# Substitutions in a nanobody modelled against a bacterial DUF7000 protein

The target was a bacterial protein containing DUF7000, a domain of unknown function, and the sequence used may cover only one domain of it.

Target sequence: MKTLNEQIESYTQQLRRGEIQIAYKGILAFMGKLRAAFIKKYPHYDVSNIYPGYLDMSYFSLSTKSLKDQGLKIAIVYLHEKGSFEGWLSARNRDIARNYKLVLNNLSDEINIFHDQDNQDAIMECILIDTPDFEDQAQLINVIDQRVEKFVAAIINH

The binder was a nanobody (VHH) of 123 residues.

Starting nanobody: QVQLVESGGGLVQAGGSLRLSCTASGRDFDKYSVAWFRQAPGKERDRVSAISADGSQTWYHDSVKGRFTISRDNAKNTVYLQMNSLKPEDTAVYYCAADGRRLVDFLDDFDYWGQGTQVTVSS

The two are predicted to dock like this:
């Protein structure tokens, strides 16, 4: 196994290339644009600040009136190690989560809906985009928005 | 598995400052997210602030943004809430709570709770 000193040296060497800093800043800047687009399109939604994280995940949350009434929230998550965007359905507490897991299991066969058993933060996950193209950010926003709308609609209409 | 003890509460005049501490017993405190809640007499318990296990993400209720700062020292198994510019409306029993989940800005049912510490802000 590598020592901490070896891990830090590898970290330092990769940072000297400059590519990590550009990529991280670009991903977070895109998430800022995405968040702003959701605020503009859904003025009655509660949209959180961006939580940048430490290269594991970066996310923000949204909550519609219907989701709030049921104790639910959607997180829009960029998973840095996967290079993909996911939507996570989360519950305010474990009683709500348990009730919705039983009801929502039938939705797992639609629109890239799944559940990672190791993810305690989500009742279910939706793949928003597997291989995002950050060179066409307007289209990337449009695809994510459409997938989030379908995910929310599936949850509300179950 | 985890026991939490709050300290640092007390009586303070408006405009003053207090620092609350939440000290955990047991191993692996660095795997738990921590939140501060408060409950005033006759009111429901409200989330005040939260911090992720590694400290990478923090959350603040709008009523305390800019006045309160949450931080953690995992070497001491301690989470702090620095409360500045205190107002009489901040009077409450303050509880720390810990949980293994990461999306801390939403939860109201943490697995572990402290007993609470009284904060009273006089006008």
């Amino acid at each position: 196994m590598k020592t901490l000193n070896e891990q830090i040296e590898s970290y330092t060497q990769q940072l000297r290339r400059g590519e990590i800093q550009i990529a991280y800043k670009g991903i977070l800047a895109f998430m800022g644009k995405l968040r702003a687009a959701f605020i503009k399109k859904y003025p009655h939604y509660d949209v959180s600040n961006i939580y940048p994280g430490y290269l594991d995940m970066s996310y923000f949350s949204l909550s519609t009136k219907s989701l709030k009434d049921q104790g639910l929230k959607i997180a829009i998550v960029y998973l840095h190690e996967k290079g993909s965007f996911e939507g996570w359905l989360s519950a305010r507490n474990r009683d709500i989560a348990r009730n919705y897991k039983l009801v929502l299991n039938n939705l797992s066969d639609e629109i890239n809906i799944f559940h990672d058993q190791d993810n305690q933060d989500a009742i279910m996950e939706c793949i928003l985009i597997d291989t995002p193209d950050f060179e066409d950010q307007a289209q990337l926003i449009n695809v994510i928005d459409q997938r989030v709308e379908k995910f929310v609609a599936a949850i509300i209409n179950h | 598995q985890v026991q939490l003890v709050e300290s640092g509460g007390g009586l303070v005049q408006a405009g003053g400052s207090l620092r609350l501490s939440c000290t955990a017993s047991g191993r692996d405190f660095d795997k738990y997210s921590v939140a501060w809640f408060r409950q005033a007499p006759g009111k429901e318990r409200d989330r005040v602030s939260a911090i992720s296990a590694d400290g990478s993400q923090t959350w603040y209720h709008d009523s305390v943004k800019g006045r309160f700062t949450i931080s953690r020292d995992n070497a001491k198994n301690t989470v702090y809430l620095q409360m500045n510019s205190l107002k009489p409306e901040d009077t409450a029993v303050y509880y720390c709570a810990a949980d293994g989940r990461r999306l801390v800005d939403f939860l109201d049912d943490f697995d572990y709770w402290g007993q609470g510490t009284q904060v009273t802000v006089s006008s």

Residues were numbered sequentially along each chain, without an antibody numbering scheme. All structures were computed, and every statement about binding came from a prediction of interface quality, not from a measurement.

The site lay across target strands carrying M57, Y59, S61, K73, A75, W88, S90 and A91. Around them, loops presented the aromatic Y51 and Y54, the basic R92, and the polar run N119, Q120 and D121, while a helix supplied R94. In the starting model, the nanobody's CDR2 loop rested near target Y51 and Y54, and its CDR3 loop covered the rest. Each variant was built from the best design up to that point, called the current lead, and compared with it.

## D109E on the starting design

D109E, in CDR3, gave a poorer predicted binder. Aspartate had rested against target N93 and hydrogen-bonded to the backbone of target R94, and glutamate, longer by a methylene group, did the same. Binder Q57 lost its hydrogen bond to target Y59, but the local contacts offered no explanation for the drop. The starting design remained the current lead.

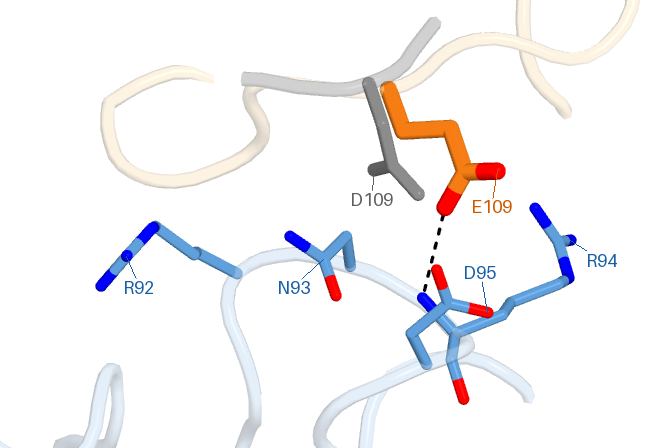
D109E beside target R92, N93, R94 and D95, with the old side chain in gray, the new one in orange and target residues in blue. Dashes in these pictures mark polar contacts in a single prediction; the text goes by what most predictions agree on, which may be fewer bonds.

## L107Y

With L107Y in CDR3, the nanobody came out ahead in the prediction. Leucine had only grazed target A91 and R92, whereas tyrosine hydrogen-bonded to target D121. Its hydroxyl, carried on a long rigid ring, plausibly gave an underused position a way to reach that carboxylate.

Other contacts shifted too. Binder R102 settled against target W88, binder V104 formed a backbone hydrogen bond to target Y59, and binder Q57 exchanged its bond to Y59 for one to the backbone of target Y51. This variant became the current lead.

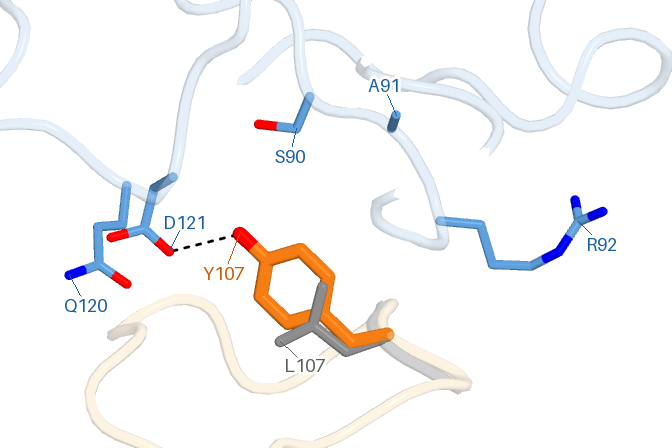
L107Y with target S90, A91, R92, Q120 and D121.

## R101Q

The CDR3 substitution R101Q ranked far lower. Arginine had lain against target R94 and Q120, despite sharing a positive charge with R94. Glutamine removed that apparent repulsion, yet the variant could not be placed reliably on the target. The contact made by the long arginine side chain may have been worth more than the like charges cost.

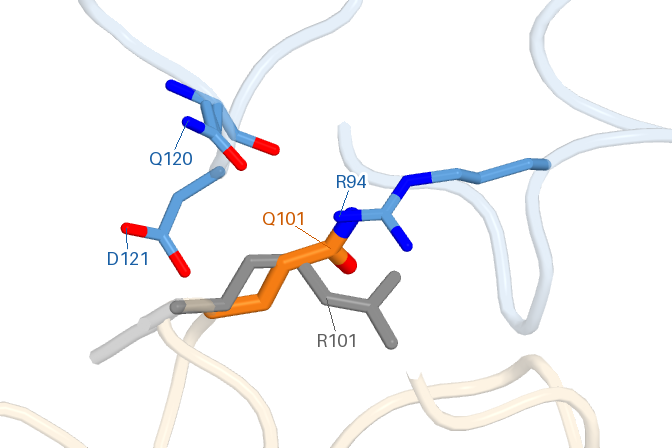
R101Q near target R94, Q120 and D121, with the variant laid onto the earlier design's pose.

## D109E on the L107Y design

Made in the presence of Y107, D109E left the ranking about where it was. Glutamate kept the contact with target N93, but lost the hydrogen bond to the R94 backbone and came close to the like-charged target D95. Meanwhile, binder D105 gained a hydrogen bond to target Y59 and binder Y107 leaned against target R92, which may have offset the loss. The longer acid had helped in neither background and was not kept.

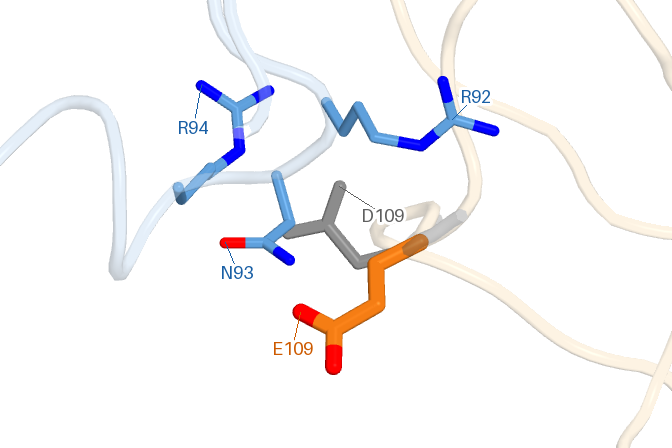
D109E alongside target R92, N93 and R94.

## V104Q and D105Q

Substituting V104Q and D105Q together in CDR3 produced a much poorer predicted binder. Q104 kept valine's backbone hydrogen bond to target Y59, added one to target K73 and touched target Y51. D105 had hydrogen-bonded to target S61 and held K73 through both its backbone and a salt bridge, whereas the neutral Q105 merely rested against K73.

Binder S56, Q57 and F106 also lost contacts, with target Y54, Y51 and L72 respectively. Removing a carboxylate from this polar patch was a plausible cause, although the effects of the paired substitutions could not be separated.

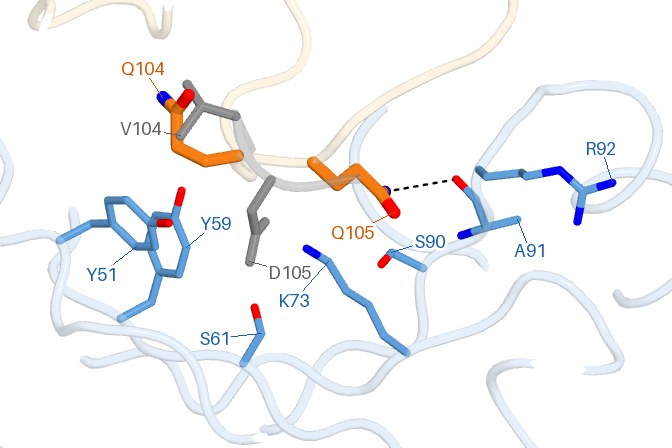
V104Q and D105Q among target Y51, Y59, S61, K73, S90, A91 and R92.

## R102M

R102M, also in CDR3, fell far behind the current lead in the prediction. Arginine had lain against target M57 and W88, hydrogen-bonded to target N119, and engaged target D121 through both a salt bridge and a backbone hydrogen bond. With methionine, no trustworthy model of the complex emerged. Methionine offered a long nonpolar chain but no charged, hydrogen-bonding tip, which suggested that hydrophobic contact alone was not enough here.

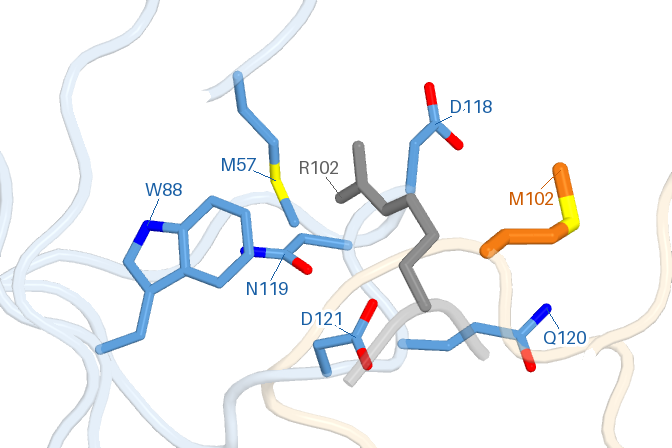
R102M laid onto the earlier design's pose, with target M57, W88, D118, N119, Q120 and D121.

## D99E

The conservative CDR3 substitution D99E ranked much lower. Glutamate preserved aspartate's salt bridge with target R94, and binder D109 gained a salt bridge to the same arginine, while binder Q57 lost its bond to the target Y51 backbone. These changes hardly accounted for so large a fall. One possibility was that the shorter acid better suited the shape of the loop near its base.

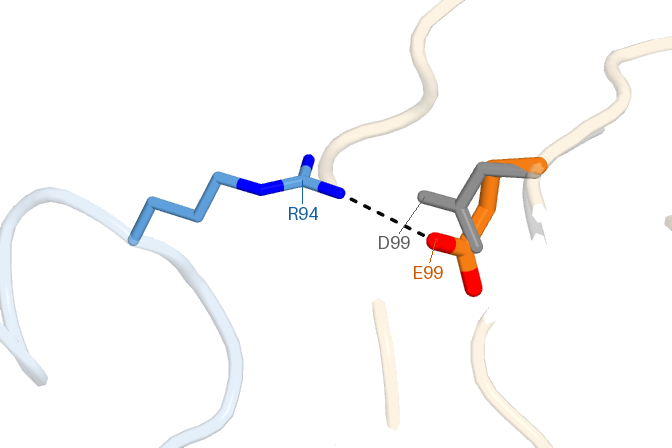
D99E next to target R94.

## R101D

Reversing the charge with R101D made the nanobody a far poorer predicted binder. An acid might have been expected to pair with target R94, but the model yielded no dependable arrangement of the complex. Aspartate was probably too short to reproduce arginine's contact with target R94 and Q120, and it also put negative charge in the neighborhood of target D121.

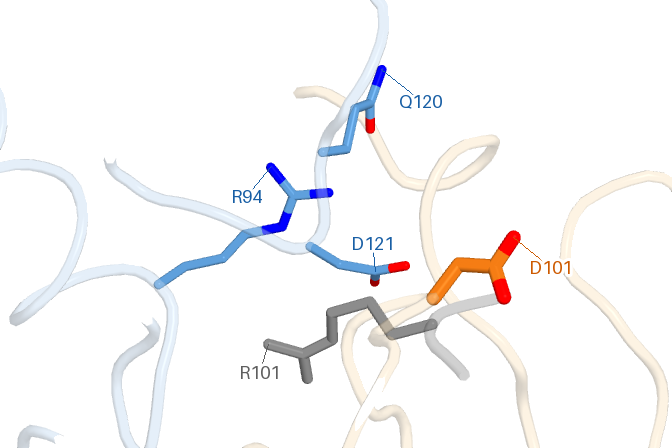
R101D with target R94, Q120 and D121.

## S56D

In CDR2, S56D ranked about level with the current lead. Serine had touched target Y54. Aspartate kept that contact, extended it to target G53 and hydrogen-bonded to the Y54 backbone. Extra contacts at this edge of the site thus brought no clear predicted gain, perhaps because a charged group pays for them by shedding water. Serine was retained.

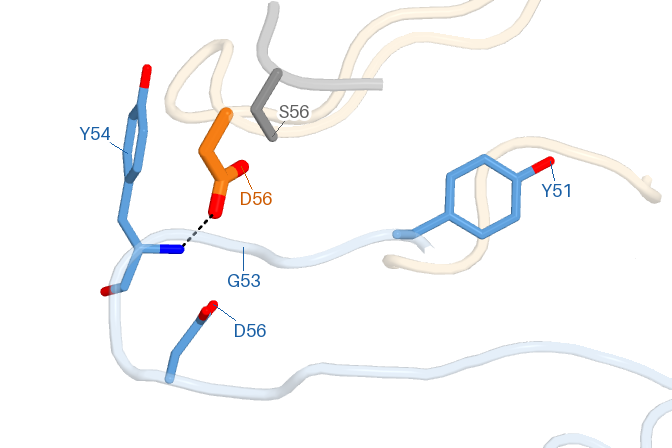
Binder S56D near target Y51, G53, Y54 and D56.

## D105L

The D105L variant came out far behind in the prediction. Aspartate's bonds to target S61 and K73 disappeared, and leucine found no lasting contact in their place. Binder Q57 again lost its bond to the target Y51 backbone. Leucine resembles aspartate in branching but can neither accept a side-chain hydrogen bond nor pair with lysine, so the result pointed to a need for polar chemistry at position 105.

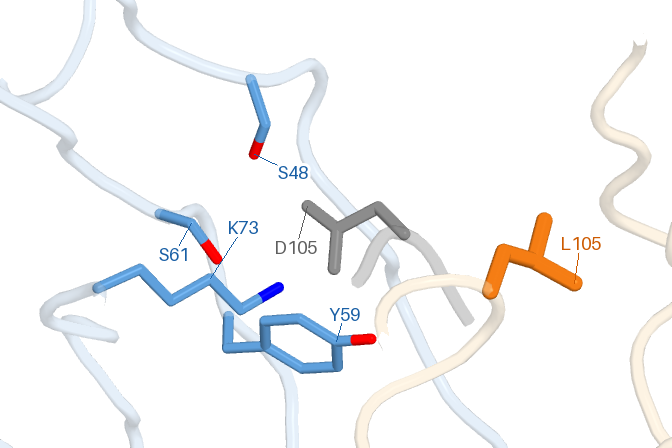
D105L facing target S48, Y59, S61 and K73.

## R101G

Removing the side chain with R101G also gave a much lower ranking. Glycine only brushed target D121, and arginine's contacts with target R94 and Q120 were gone. Binder R102 and Y107 gained contacts with D121, but binder D99 lost its salt bridge to R94, binder L103 its backbone bond to D121, and binder Q57 its bond to the target Y51 backbone.

Glutamine, aspartate and glycine had all relieved the like-charge pairing, and all fared badly. Arginine therefore seemed to provide reach and support for CDR3 that these shorter residues could not.

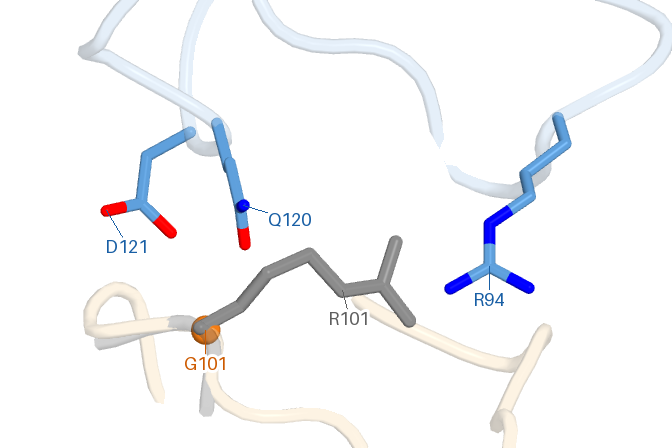
R101G beside target R94, Q120 and D121.

## L103V

L103V, in the middle of CDR3, was a poorer predicted binder than the current lead. Leucine had nestled against target Y59, A75 and D121. Valine kept the Y59 and D121 contacts, including the backbone hydrogen bond to D121, but no longer reached A75. The bond from binder Q57 to the target Y51 backbone was lost too. The shorter side chain probably left this partly hydrophobic patch underfilled.

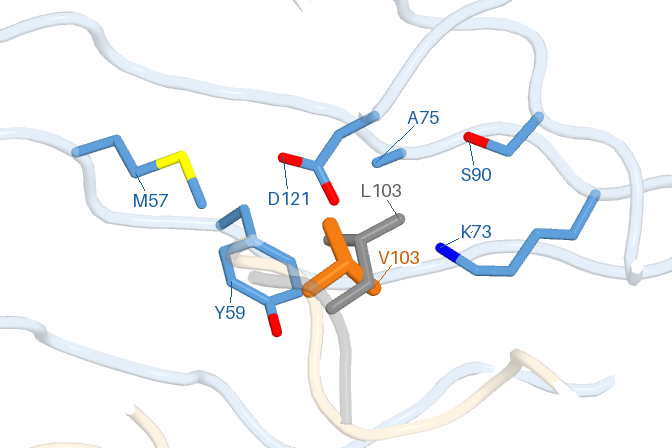
L103V among target M57, Y59, K73, A75, S90 and D121.

## D99K and R102L

Together, D99K and R102L ranked far lower. No credible bound arrangement was found, so no new contacts could be read. Lysine put a positive charge where aspartate had paired with target R94, and leucine lacked the group with which arginine had bonded to target N119 and D121. Either substitution could have been enough, since other single changes at both positions had already been costly.

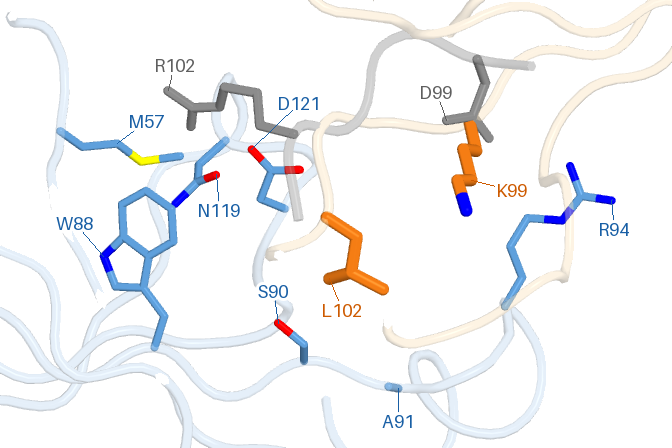
D99K and R102L with target M57, W88, S90, A91, R94, N119 and D121.

## R102E and Y107R

The combination of R102E and Y107R finished far behind in the prediction. Both original residues had bonded to target D121, and the variant's position on the target was too uncertain to interpret. Glutamate would presumably have been repelled by D121, and an arginine at 107 did not rescue the design. The effect of Y107R alone remained unknown.

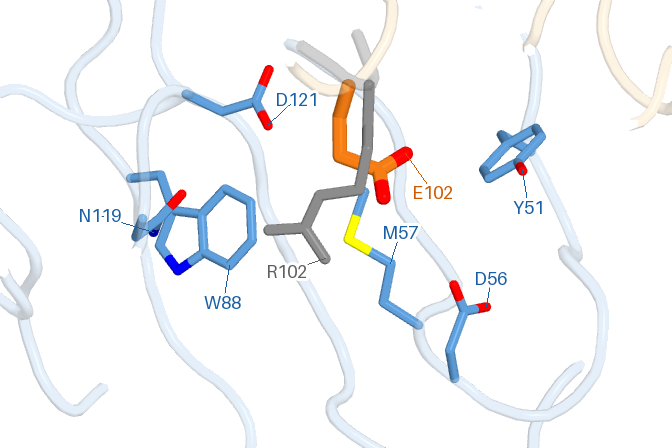
R102E near target Y51, D56, M57, W88, N119 and D121, with the variant laid onto the earlier design's pose.

## S33T and F106V

S33T in CDR1, combined with F106V in CDR3, gave a better predicted binder. Neither serine nor threonine at 33 made persistent contact with the target. Phenylalanine at 106 had spread across target G71, L72, K73, S90, A91 and R92, whereas valine touched only S90. Binder D108 also lost its side-chain interactions with target R92 and N93.

The gains appeared around CDR2. Binder Q57 hydrogen-bonded to the backbone of target M57, and binder W59 met target Y51, although binder D54 approached the like-charged target D56. A smaller residue at 106 may have let the nanobody seat differently, or threonine may have steadied the loops from within, but neither was tested alone. Both substitutions were carried into the current lead.

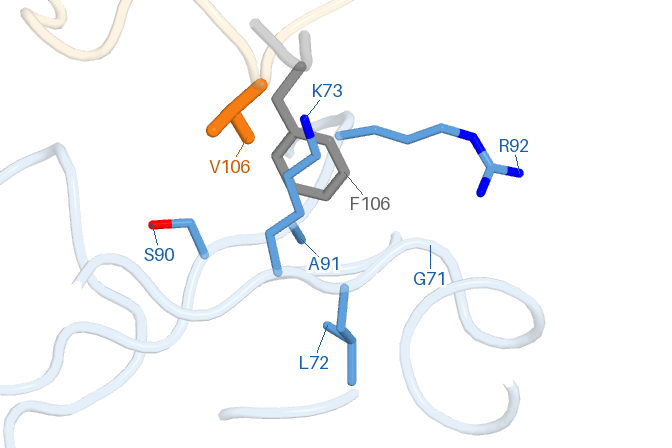
F106V with target G71, L72, K73, S90, A91 and R92.

## G100L and D105E

The CDR3 pair G100L and D105E ranked lower. Position 100 stayed clear of the target as either glycine or leucine. In the current lead, D105 had hydrogen-bonded to target Y51, Y59 and S61, and through its backbone to target K73. Glutamate kept the S61 and K73 bonds and added a salt bridge to K73, but lost the hydrogen bonds to both tyrosines while still touching Y51. Binder D109 also lost a backbone bond to target R94.

The longer acid may have fitted the hydroxyl groups less well, or replacing the flexible glycine may have strained the loop. The pair was not kept.

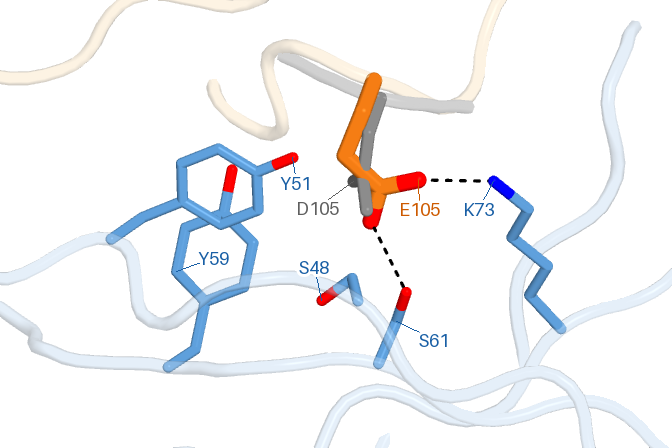
D105E among target S48, Y51, Y59, S61 and K73.

## D105Y

With D105Y, the nanobody was a much poorer predicted binder. Tyrosine lay against target Y51, Y59, S61 and K73 and kept the backbone bond to K73, but made none of aspartate's side-chain hydrogen bonds. Binder Q57 gained a bond to target Y59 and binder D108 touched target R92, while binder Q57 and W59 each lost an interaction with target Y51. As with leucine, added bulk seemed a poor replacement for a compact carboxylate among hydrogen-bond donors.

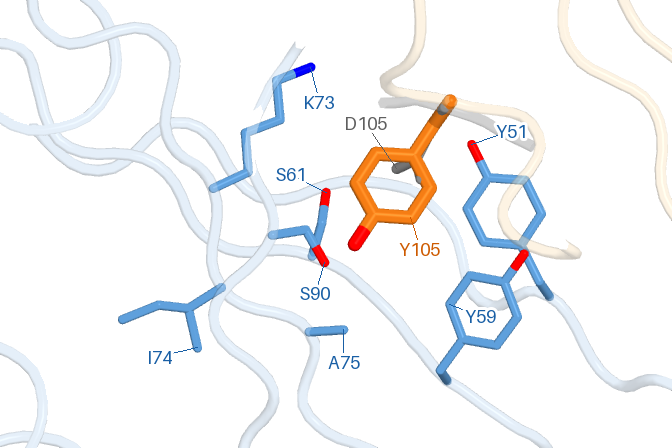
D105Y with target Y51, Y59, S61, K73, I74, A75 and S90.

## D108Q

D108Q, in CDR3, came out roughly even in the prediction. Glutamine preserved the backbone-to-backbone hydrogen bond with target R92 and also rested against that residue, while binder framework residue R47 came near the like-charged target K73. Because the current lead held R92 through the main chain here, the side chain's charge probably mattered little. Aspartate stayed in place.

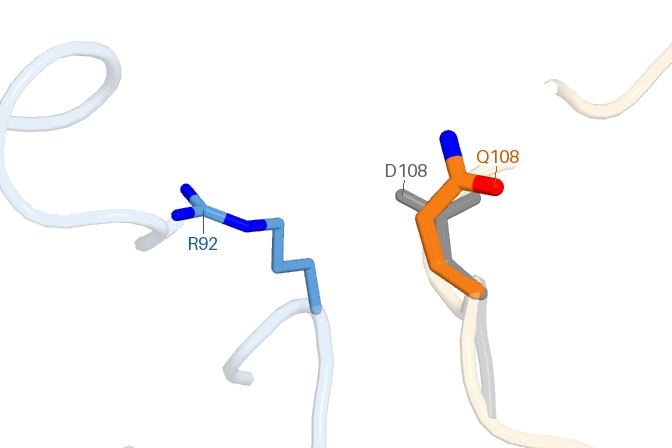
D108Q next to target R92.

## The resulting design

The best design overall carried S33T, F106V and L107Y. It ranked far higher than the starting nanobody, and its interface was predicted with confidence.

Final nanobody: QVQLVESGGGLVQAGGSLRLSCTASGRDFDKYTVAWFRQAPGKERDRVSAISADGSQTWYHDSVKGRFTISRDNAKNTVYLQMNSLKPEDTAVYYCAADGRRLVDVYDDFDYWGQGTQVTVSS

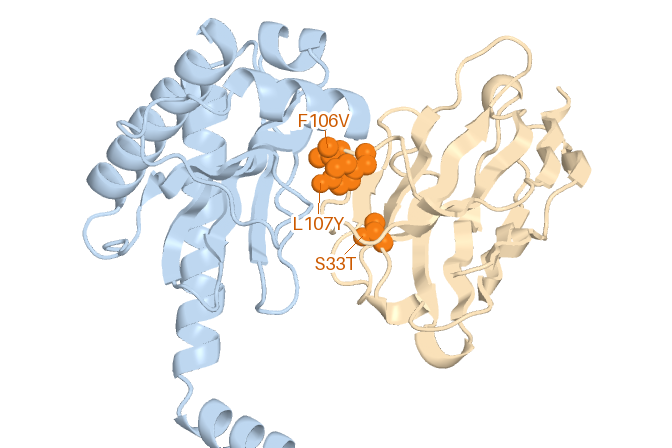
The whole final complex, with the target in pale blue, the binder in pale orange and side chains that differ from the start as orange spheres.

## What this target wanted from a binder

The predictions favored an interface carried by CDR3, with specific chemistry along its length. Binder position 102 did best as arginine, lying against target M57 and W88 while bonding to N119 and D121. Position 101 also favored arginine, despite the nearby target R94. Leucine at 103 suited the surface around target Y59 and W88, and tyrosine at 107 supplied a hydrogen bond to target D121. Short acids were preferred at 99, opposite target R94, and at 105, among target Y51, Y59, S61 and K73. Glutamate offered no advantage at 109.

There was more latitude at binder positions 56 and 108, where the tested polar replacements changed little. Valine at 106 was favored together with threonine at 33, in a design where binder Q57 and W59 both engaged target Y51.

The predictions argued against replacing either CDR3 arginine, lengthening the acid at 99, shortening the leucine at 103, or putting a hydrophobic or bulky residue at 105. Nor did they reliably reward an extra salt bridge, a broader contact or the removal of a like-charge pair. They favored side chains whose length and bonding groups matched their own part of the site.